The target is a bacterial acetyltransferase, possibly a single domain of it.

Target sequence: MKREPNEIEPHEIAEAVRQACIAAALAAYEDAGMNGLCHEGRWECSVDAMRALNVGAIVEQIENKRTSN

Starting nanobody (VHH), numbered sequentially along the chain: QVQLQESGGGLVQAGGSLRLSCAASGNVLFIISAGWYRQAPGKERELVASIISPRFINYADSVKGRFTISRDNAKNTVYLQMNSLKPEDTAVYYCAALVVTLVDTDGFEYKASTYWGQGTQVTVSS

Computed backbone of the complex, before any changes:
Amino acid sequence: MKREPNEIEPHEIAEAVRQACIAAALAAYEDAGMNGLCHEGRWECSVDAMRALNVGAIVEQIENKRTSN
Amino acid sequence: QVQLQESGGGLVQAGGSLRLSCAASGNVLFIISAGWYRQAPGKERELVASIISPRFINYADSVKGRFTISRDNAKNTVYLQMNSLKPEDTAVYYCAALVVTLVDTDGFEYKASTYWGQGTQVTVSS
């Protein structure tokens, strides 16, 4: 598949998604703990946060950063 | 950067219903968790309802069975359906949310922070 001008490299997208998943999971885990959930419940919240992650928004953020600055 | 805006408040007679909305705008990647709080004149702000995920929802005892919290992740919006309203539900209602945003640094770092709305008045007449 041919890439468009200003197309983002696949590795950039992969790394951004990886970092976003880590941030979401850690934040959800800690938040659930502050709400009194046991370890299993905290894990479930972390996984749910990763499932709910808006990958489209991540791609858009990368595109905007690359084209505006 | 991120703003939470409540809407749907107003004046309603006892026994009535209202639906509050809390829309997150700005550089929002997604909402981790959210809650509704209320503060009546002369009282401390108290938690009304919170949602971490569809399976982990909490309600204050005083509203359990009457209020329902929900969220629409596609719209970055949190809702509070308030049924069977009572005069003691009269308060300013605030939305709070733990939101993931992009930190503008090399390497695309993300951060979670808590944001609050400005509040919406709910008044229940007898």

All structures and changes in binding described here come from computation, not from measurement.

## Variant 1: L29F

Binder L29, in CDR1, packs against target L53, N54, A57 and I58. The L29F variant is predicted to bind about as tightly as the incumbent, here the starting design, and is not kept. F29 rests on target I58 and Q61, so the larger ring appears to trade one patch of contact for another with no net gain.

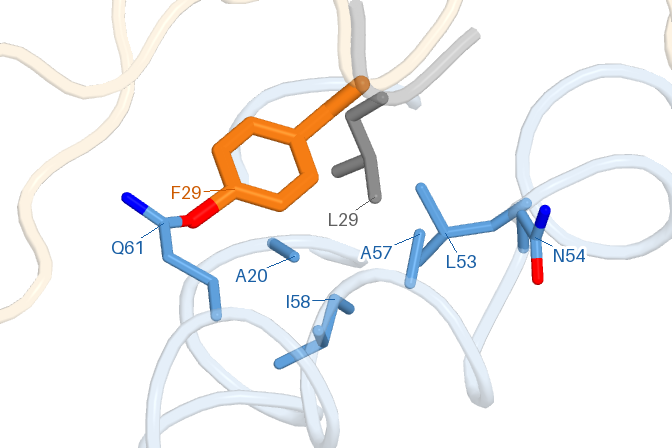
L29F near target L53, N54, A57, I58 and Q61, with the old side chain in gray, the new one in orange and target residues in blue. Here and below, any dashes link polar atoms that lie close in one sampled model; the text follows the consensus of the predictions, so the two can differ.

## Variant 2: F108Q

Binder F108, in CDR3, lies against target I62 and K65. Introducing F108Q lowers the predicted affinity, and the mutation is dropped. The variant cannot be placed reliably on the target, so its contacts are unknown. A polar amide is probably a poor substitute for a ring that covers an isoleucine and the aliphatic stem of a lysine.

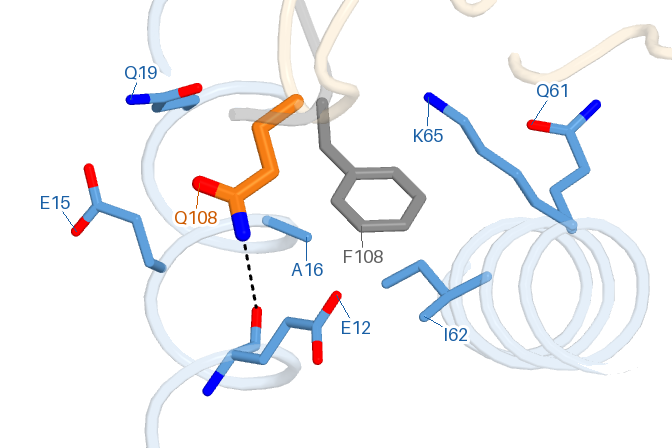
F108Q, with target residues including Q61, I62 and K65.

## Variant 3: S33K and Y110M

Binder S33, in CDR1, hydrogen-bonds to target D31. Binder Y110, in CDR3, packs on target Q19 and A20 and hydrogen-bonds to Q61. If S33K and Y110M are introduced together, binding is expected to weaken, so the incumbent stays. No dependable model of the complex emerges. Lysine may be too long for the serine's place, and methionine lacks the tyrosine's ring and hydroxyl, but their effects cannot be separated.

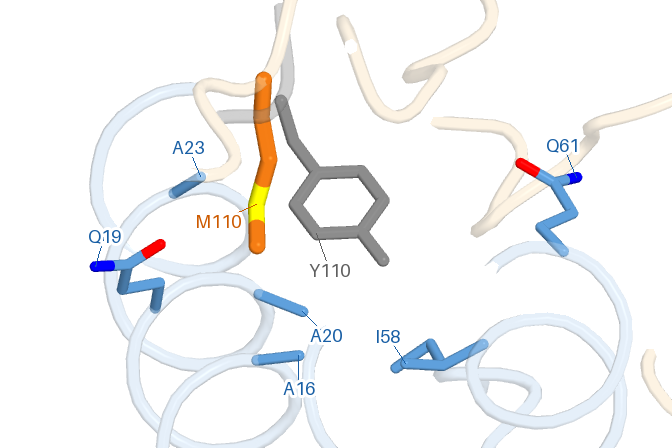
Y110M, with target residues including Q19, A20, I58 and Q61.

## Variant 4: Y110D

This mutation changes only binder Y110, the tyrosine that spans target Q19, A20 and Q61. Should Y110D be made, recognition of the target is predicted to deteriorate, and the tyrosine is retained. The variant's binding geometry is uncertain. Aspartate is much shorter than tyrosine and would likely bring a charge to a partly nonpolar surface while leaving much of it uncovered.

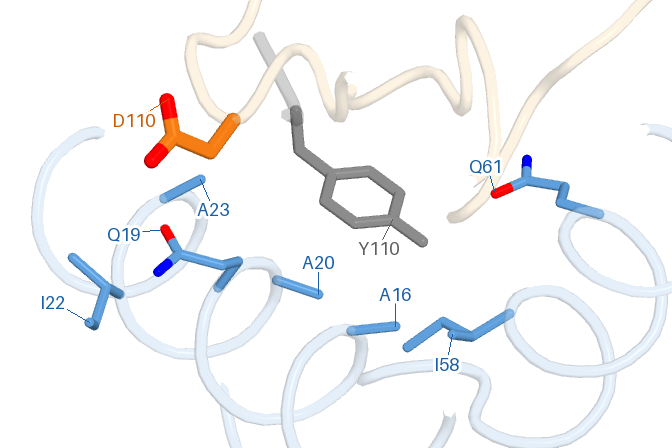
Y110D laid onto the earlier design's pose, with target residues including Q19, A20, I58 and Q61.

## Variant 5: Y110E

Glutamate, one carbon longer than aspartate, now replaces binder Y110 at the same site by target Q19, A20 and Q61. Given Y110E, the variant is expected to fall far short of the incumbent in binding, and it is discarded. Again the complex cannot be modelled with confidence. Extra reach does not rescue an acid here, which suggests that the site favors a broad, uncharged side chain able to both pack and hydrogen-bond.

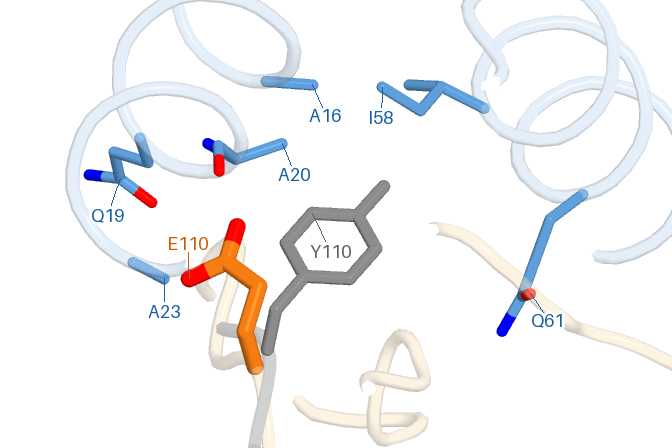
Y110E, with target residues including Q19, A20, A23 and Q61.

## Variant 6: I32K

Binder I32, in CDR1, sits on a helical face formed by target A24, A27 and A28. The I32K variant is predicted to bind much less tightly than the incumbent and is set aside. Its position on the target is unresolved. Alanines offer a lysine no charge partner, so the likely cost is burying a charge where isoleucine supplies a snug hydrophobic fit.

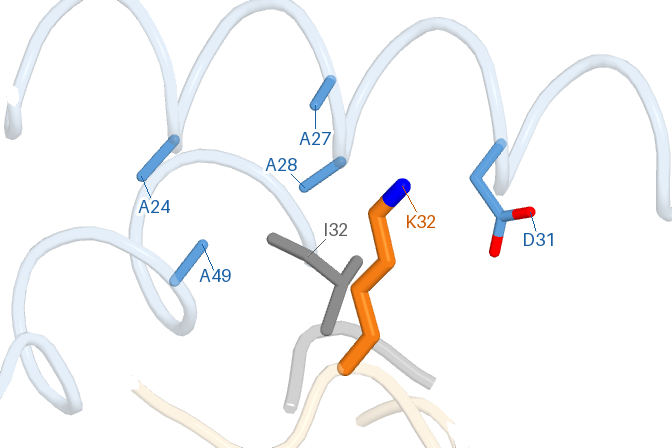
I32K, with target A24, A27, A28, D31 and A49.

## Variant 7: T114Y

Binder T114, toward the end of CDR3, makes no lasting contact with the target. Introducing T114Y greatly raises the predicted affinity, and this variant becomes the incumbent. Y114 hydrogen-bonds to target D31 and packs against D31 and M34. Elsewhere, binder P54 gains contact with target D48, while binder I52 loses contact with target C45. The longer aromatic side chain plausibly extends the interface to a surface that threonine cannot reach.

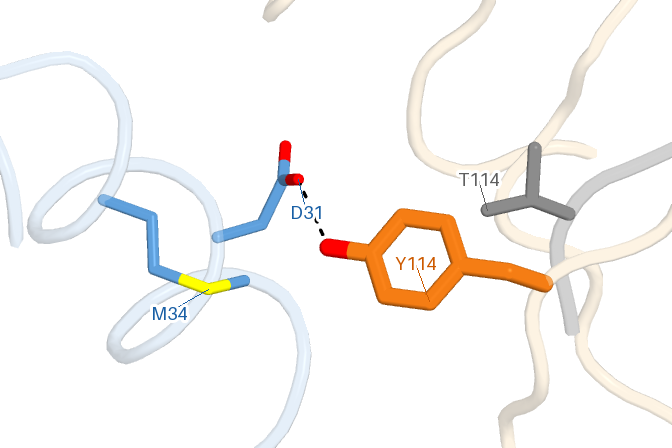
T114Y, with target D31 and M34.

## Variant 8: L29V and I52L

In the incumbent, binder L29 touches target L53, A57 and I58, and binder I52, in CDR2, touches target A32 and N35. If L29V and I52L are introduced, binding is predicted to improve, and both are carried forward. V29 packs on target N54 and I58 and forms a hydrogen bond to N54 that involves the backbone. L52 lies against target N35 and L37, and binder F56 adds contact with target E44. These changes in hydrophobic shape may let the loops settle better, though neither mutation can be credited alone.

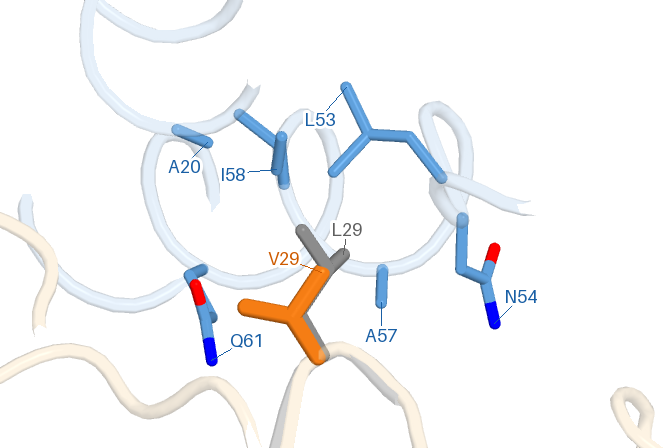
L29V, with target residues including L53, N54, A57 and I58.

## Variant 9: S53K and F108E

Binder S53, in CDR2, packs on and hydrogen-bonds to target D48, while binder F108 covers target I62 and K65. Should S53K and F108E be made, recognition of the target is expected to deteriorate sharply, so neither is kept. K53 forms a salt bridge with target D48, but E108 finds no stable partner, not even K65. CDR1 also shifts, with binder V29 losing target N54 and binder F30 losing target A24. Removing the ring at 108 is a plausible cause, as F108Q suggests, although S53K may contribute despite its salt bridge.

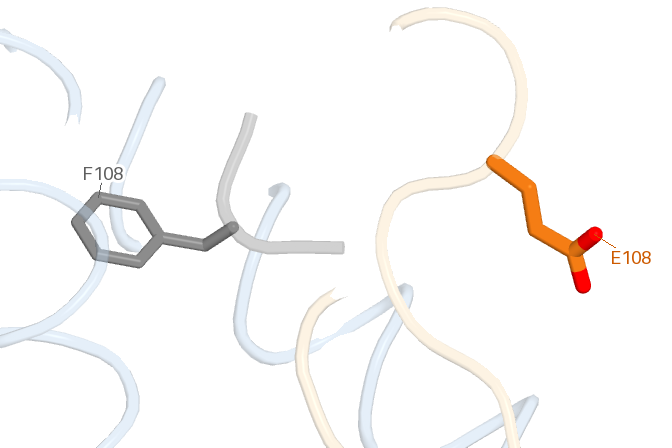
F108E, with the old binder laid onto the new pose and no target residue close enough to be drawn.

## Variant 10: F30L

Binder F30, in CDR1, packs among target A24, A49, A52 and L53. Given F30L, the variant is expected to surpass the incumbent in binding, and it takes over that role. L30 keeps target A49, A52 and L53 but no longer reaches A24. Neighboring binder V29 trades its earlier contacts with target N54 for a backbone-to-backbone hydrogen bond to that residue, and gains packing on L53 and A57. Binder R55 loses its packing on target E44. The smaller side chain may allow CDR1 to sit more closely against the target.

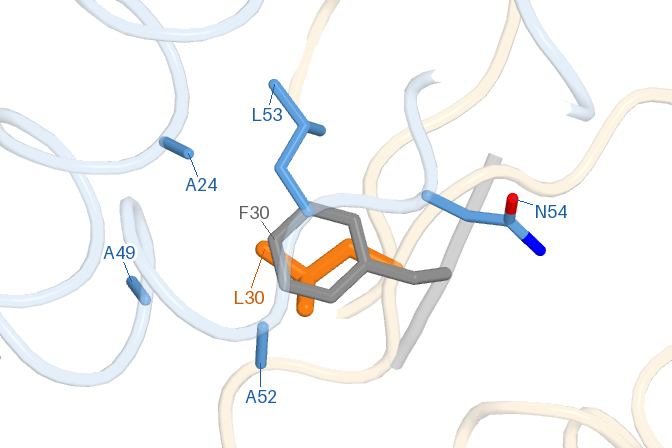
F30L, with target A24, A49, A52, L53 and N54.

## Variant 11: F56R

Binder F56, in CDR2, lies across target L37, G41, E44 and C45. The F56R variant is predicted to bind about as tightly as the incumbent, which remains in place. R56 keeps contact with target L37 and forms a salt bridge with E44. The charge pair may offset the lost packing, or this position may simply contribute little.

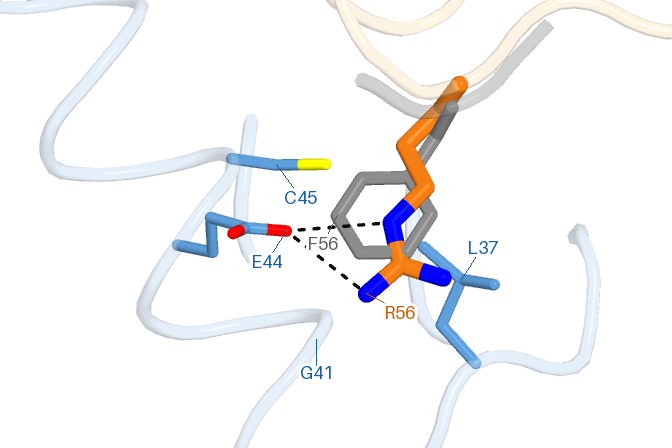
F56R, with target L37, G41, E44 and C45.

## Variant 12: Y114H

Binder Y114 hydrogen-bonds to target D31 and packs on D31 and M34. Introducing Y114H leaves the predicted affinity roughly unchanged, and the tyrosine stays. H114 only grazes target D31, so the contacts do not explain the result. The benefit over threonine may come from having an aromatic ring here more than from the tyrosine's particular hydrogen bond.

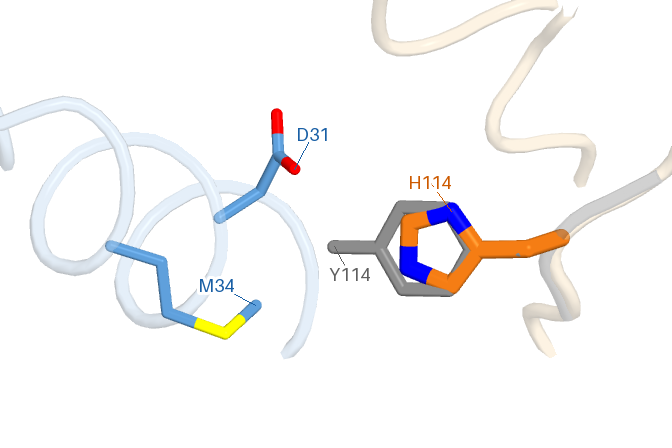
Y114H, with target D31 and M34.

## Variant 13: N27S and F56V

Binder N27, in CDR1, now only brushes target Q61, and binder F56 covers target L37, G41, E44 and C45. If N27S and F56V are introduced, binding is expected to stay about the same, and the pair is not adopted. S27 makes a hydrogen bond to target Q61 involving the backbone, while V56 touches only target L37. Binder S53 picks up target C45, and binder L52 loses target L37. Both positions may be tolerant, or opposing effects may cancel.

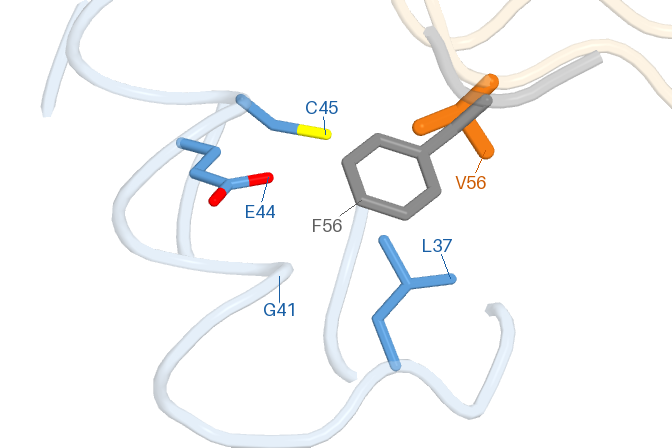
F56V, with target L37, G41, E44 and C45.

## Variant 14: F56S

Serine alone replaces binder F56, the ring over target L37, G41, E44 and C45. Should F56S be made, recognition of the target is predicted to continue essentially unaltered, and the incumbent stands. S56 has only slight contact with target L37, and binder S53 again gains target C45. Since arginine and serine both serve here, the phenylalanine's broad contact probably adds little that the loop cannot make up.

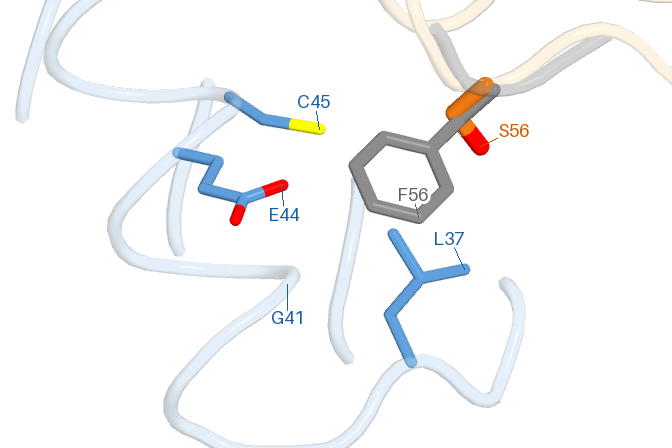
F56S, with target L37, G41, E44 and C45.

## Variant 15: E109Y

Binder E109, in CDR3, makes only glancing contact with target Q19. Given E109Y, the variant is expected to roughly equal the incumbent in binding, and it is not carried forward. Y109 packs on target Q19. Binder N27 packs on target Q61, and hydrogen bonds involving the backbone link N27 to Q61 and binder T105 to target K65. These additions bring no clear predicted benefit, perhaps because they lie at the exposed rim of the interface.

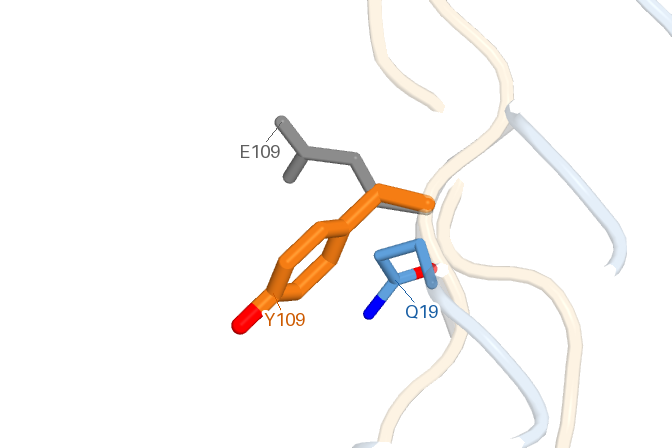
E109Y, with target Q19.

## Variant 16: V29S

Binder V29 packs on target L53, A57 and I58, and its backbone hydrogen-bonds to that of target N54. The V29S variant is predicted to bind less tightly than the incumbent, so valine stays. S29 preserves the backbone bond and the I58 contact but loses L53 and A57. Binder Y110 loses a hydrogen bond to target Q19, while binder N27 and F108 gain packing on target Q61 and A16, respectively. With leucine, phenylalanine and valine all accommodated here, the likely problem is too little nonpolar surface.

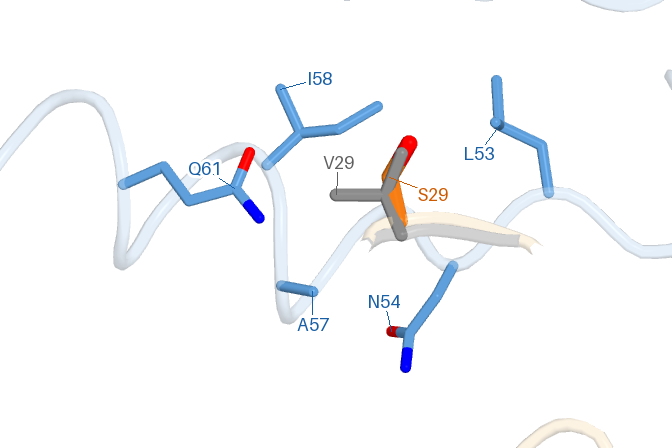
V29S, with target L53, N54, A57, I58 and Q61.

## Final design

The best design is variant 10, which carries L29V, F30L, I52L and T114Y. It is predicted to bind far more tightly than the starting nanobody, and its interface is modelled with confidence.

Final sequence: QVQLQESGGGLVQAGGSLRLSCAASGNVVLIISAGWYRQAPGKERELVASILSPRFINYADSVKGRFTISRDNAKNTVYLQMNSLKPEDTAVYYCAALVVTLVDTDGFEYKASYYWGQGTQVTVSS

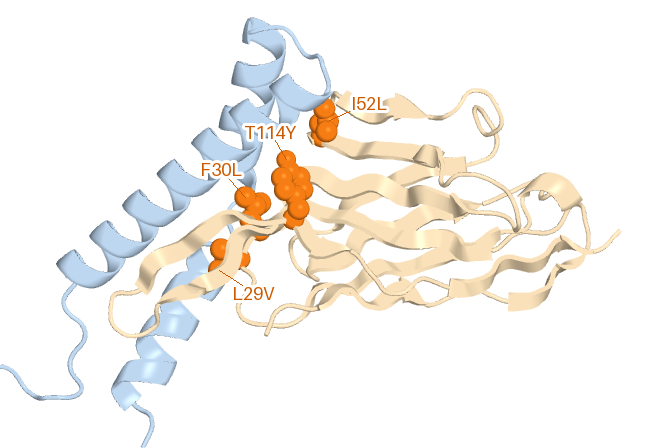
The final complex, with the target in pale blue, the binder in pale orange and the side chains that differ from the start as orange spheres.

## What the target favors

The predictions favor hydrophobic CDR1 side chains against the target's alanine-rich helices. Binder I32 suits target A24, A27 and A28, and leucine is preferred to phenylalanine at binder 30, against target A49, A52 and L53. Binder 29 needs a nonpolar residue such as valine, which packs on target L53, A57 and I58 while its backbone pairs with N54.

In CDR3, the predictions favor aromatic rings: F108 on target I62 and K65, Y110 between target Q19, A20, I58 and Q61, and tyrosine or histidine at 114 beside target D31. Binder S33 and S53, facing target D31 and D48, and L52, facing N35 and L37, are reasonable to retain, although none is tested alone. Binder 56 and 109 appear more permissive.

The changes to avoid are lysine at binder 32, acids at 110, serine at 29 and replacement of the ring at 108 with a polar side chain. Neither new salt bridge, to target E44 or D48, comes with better predicted binding, so nonpolar fit and aromatic coverage look more promising than added charge.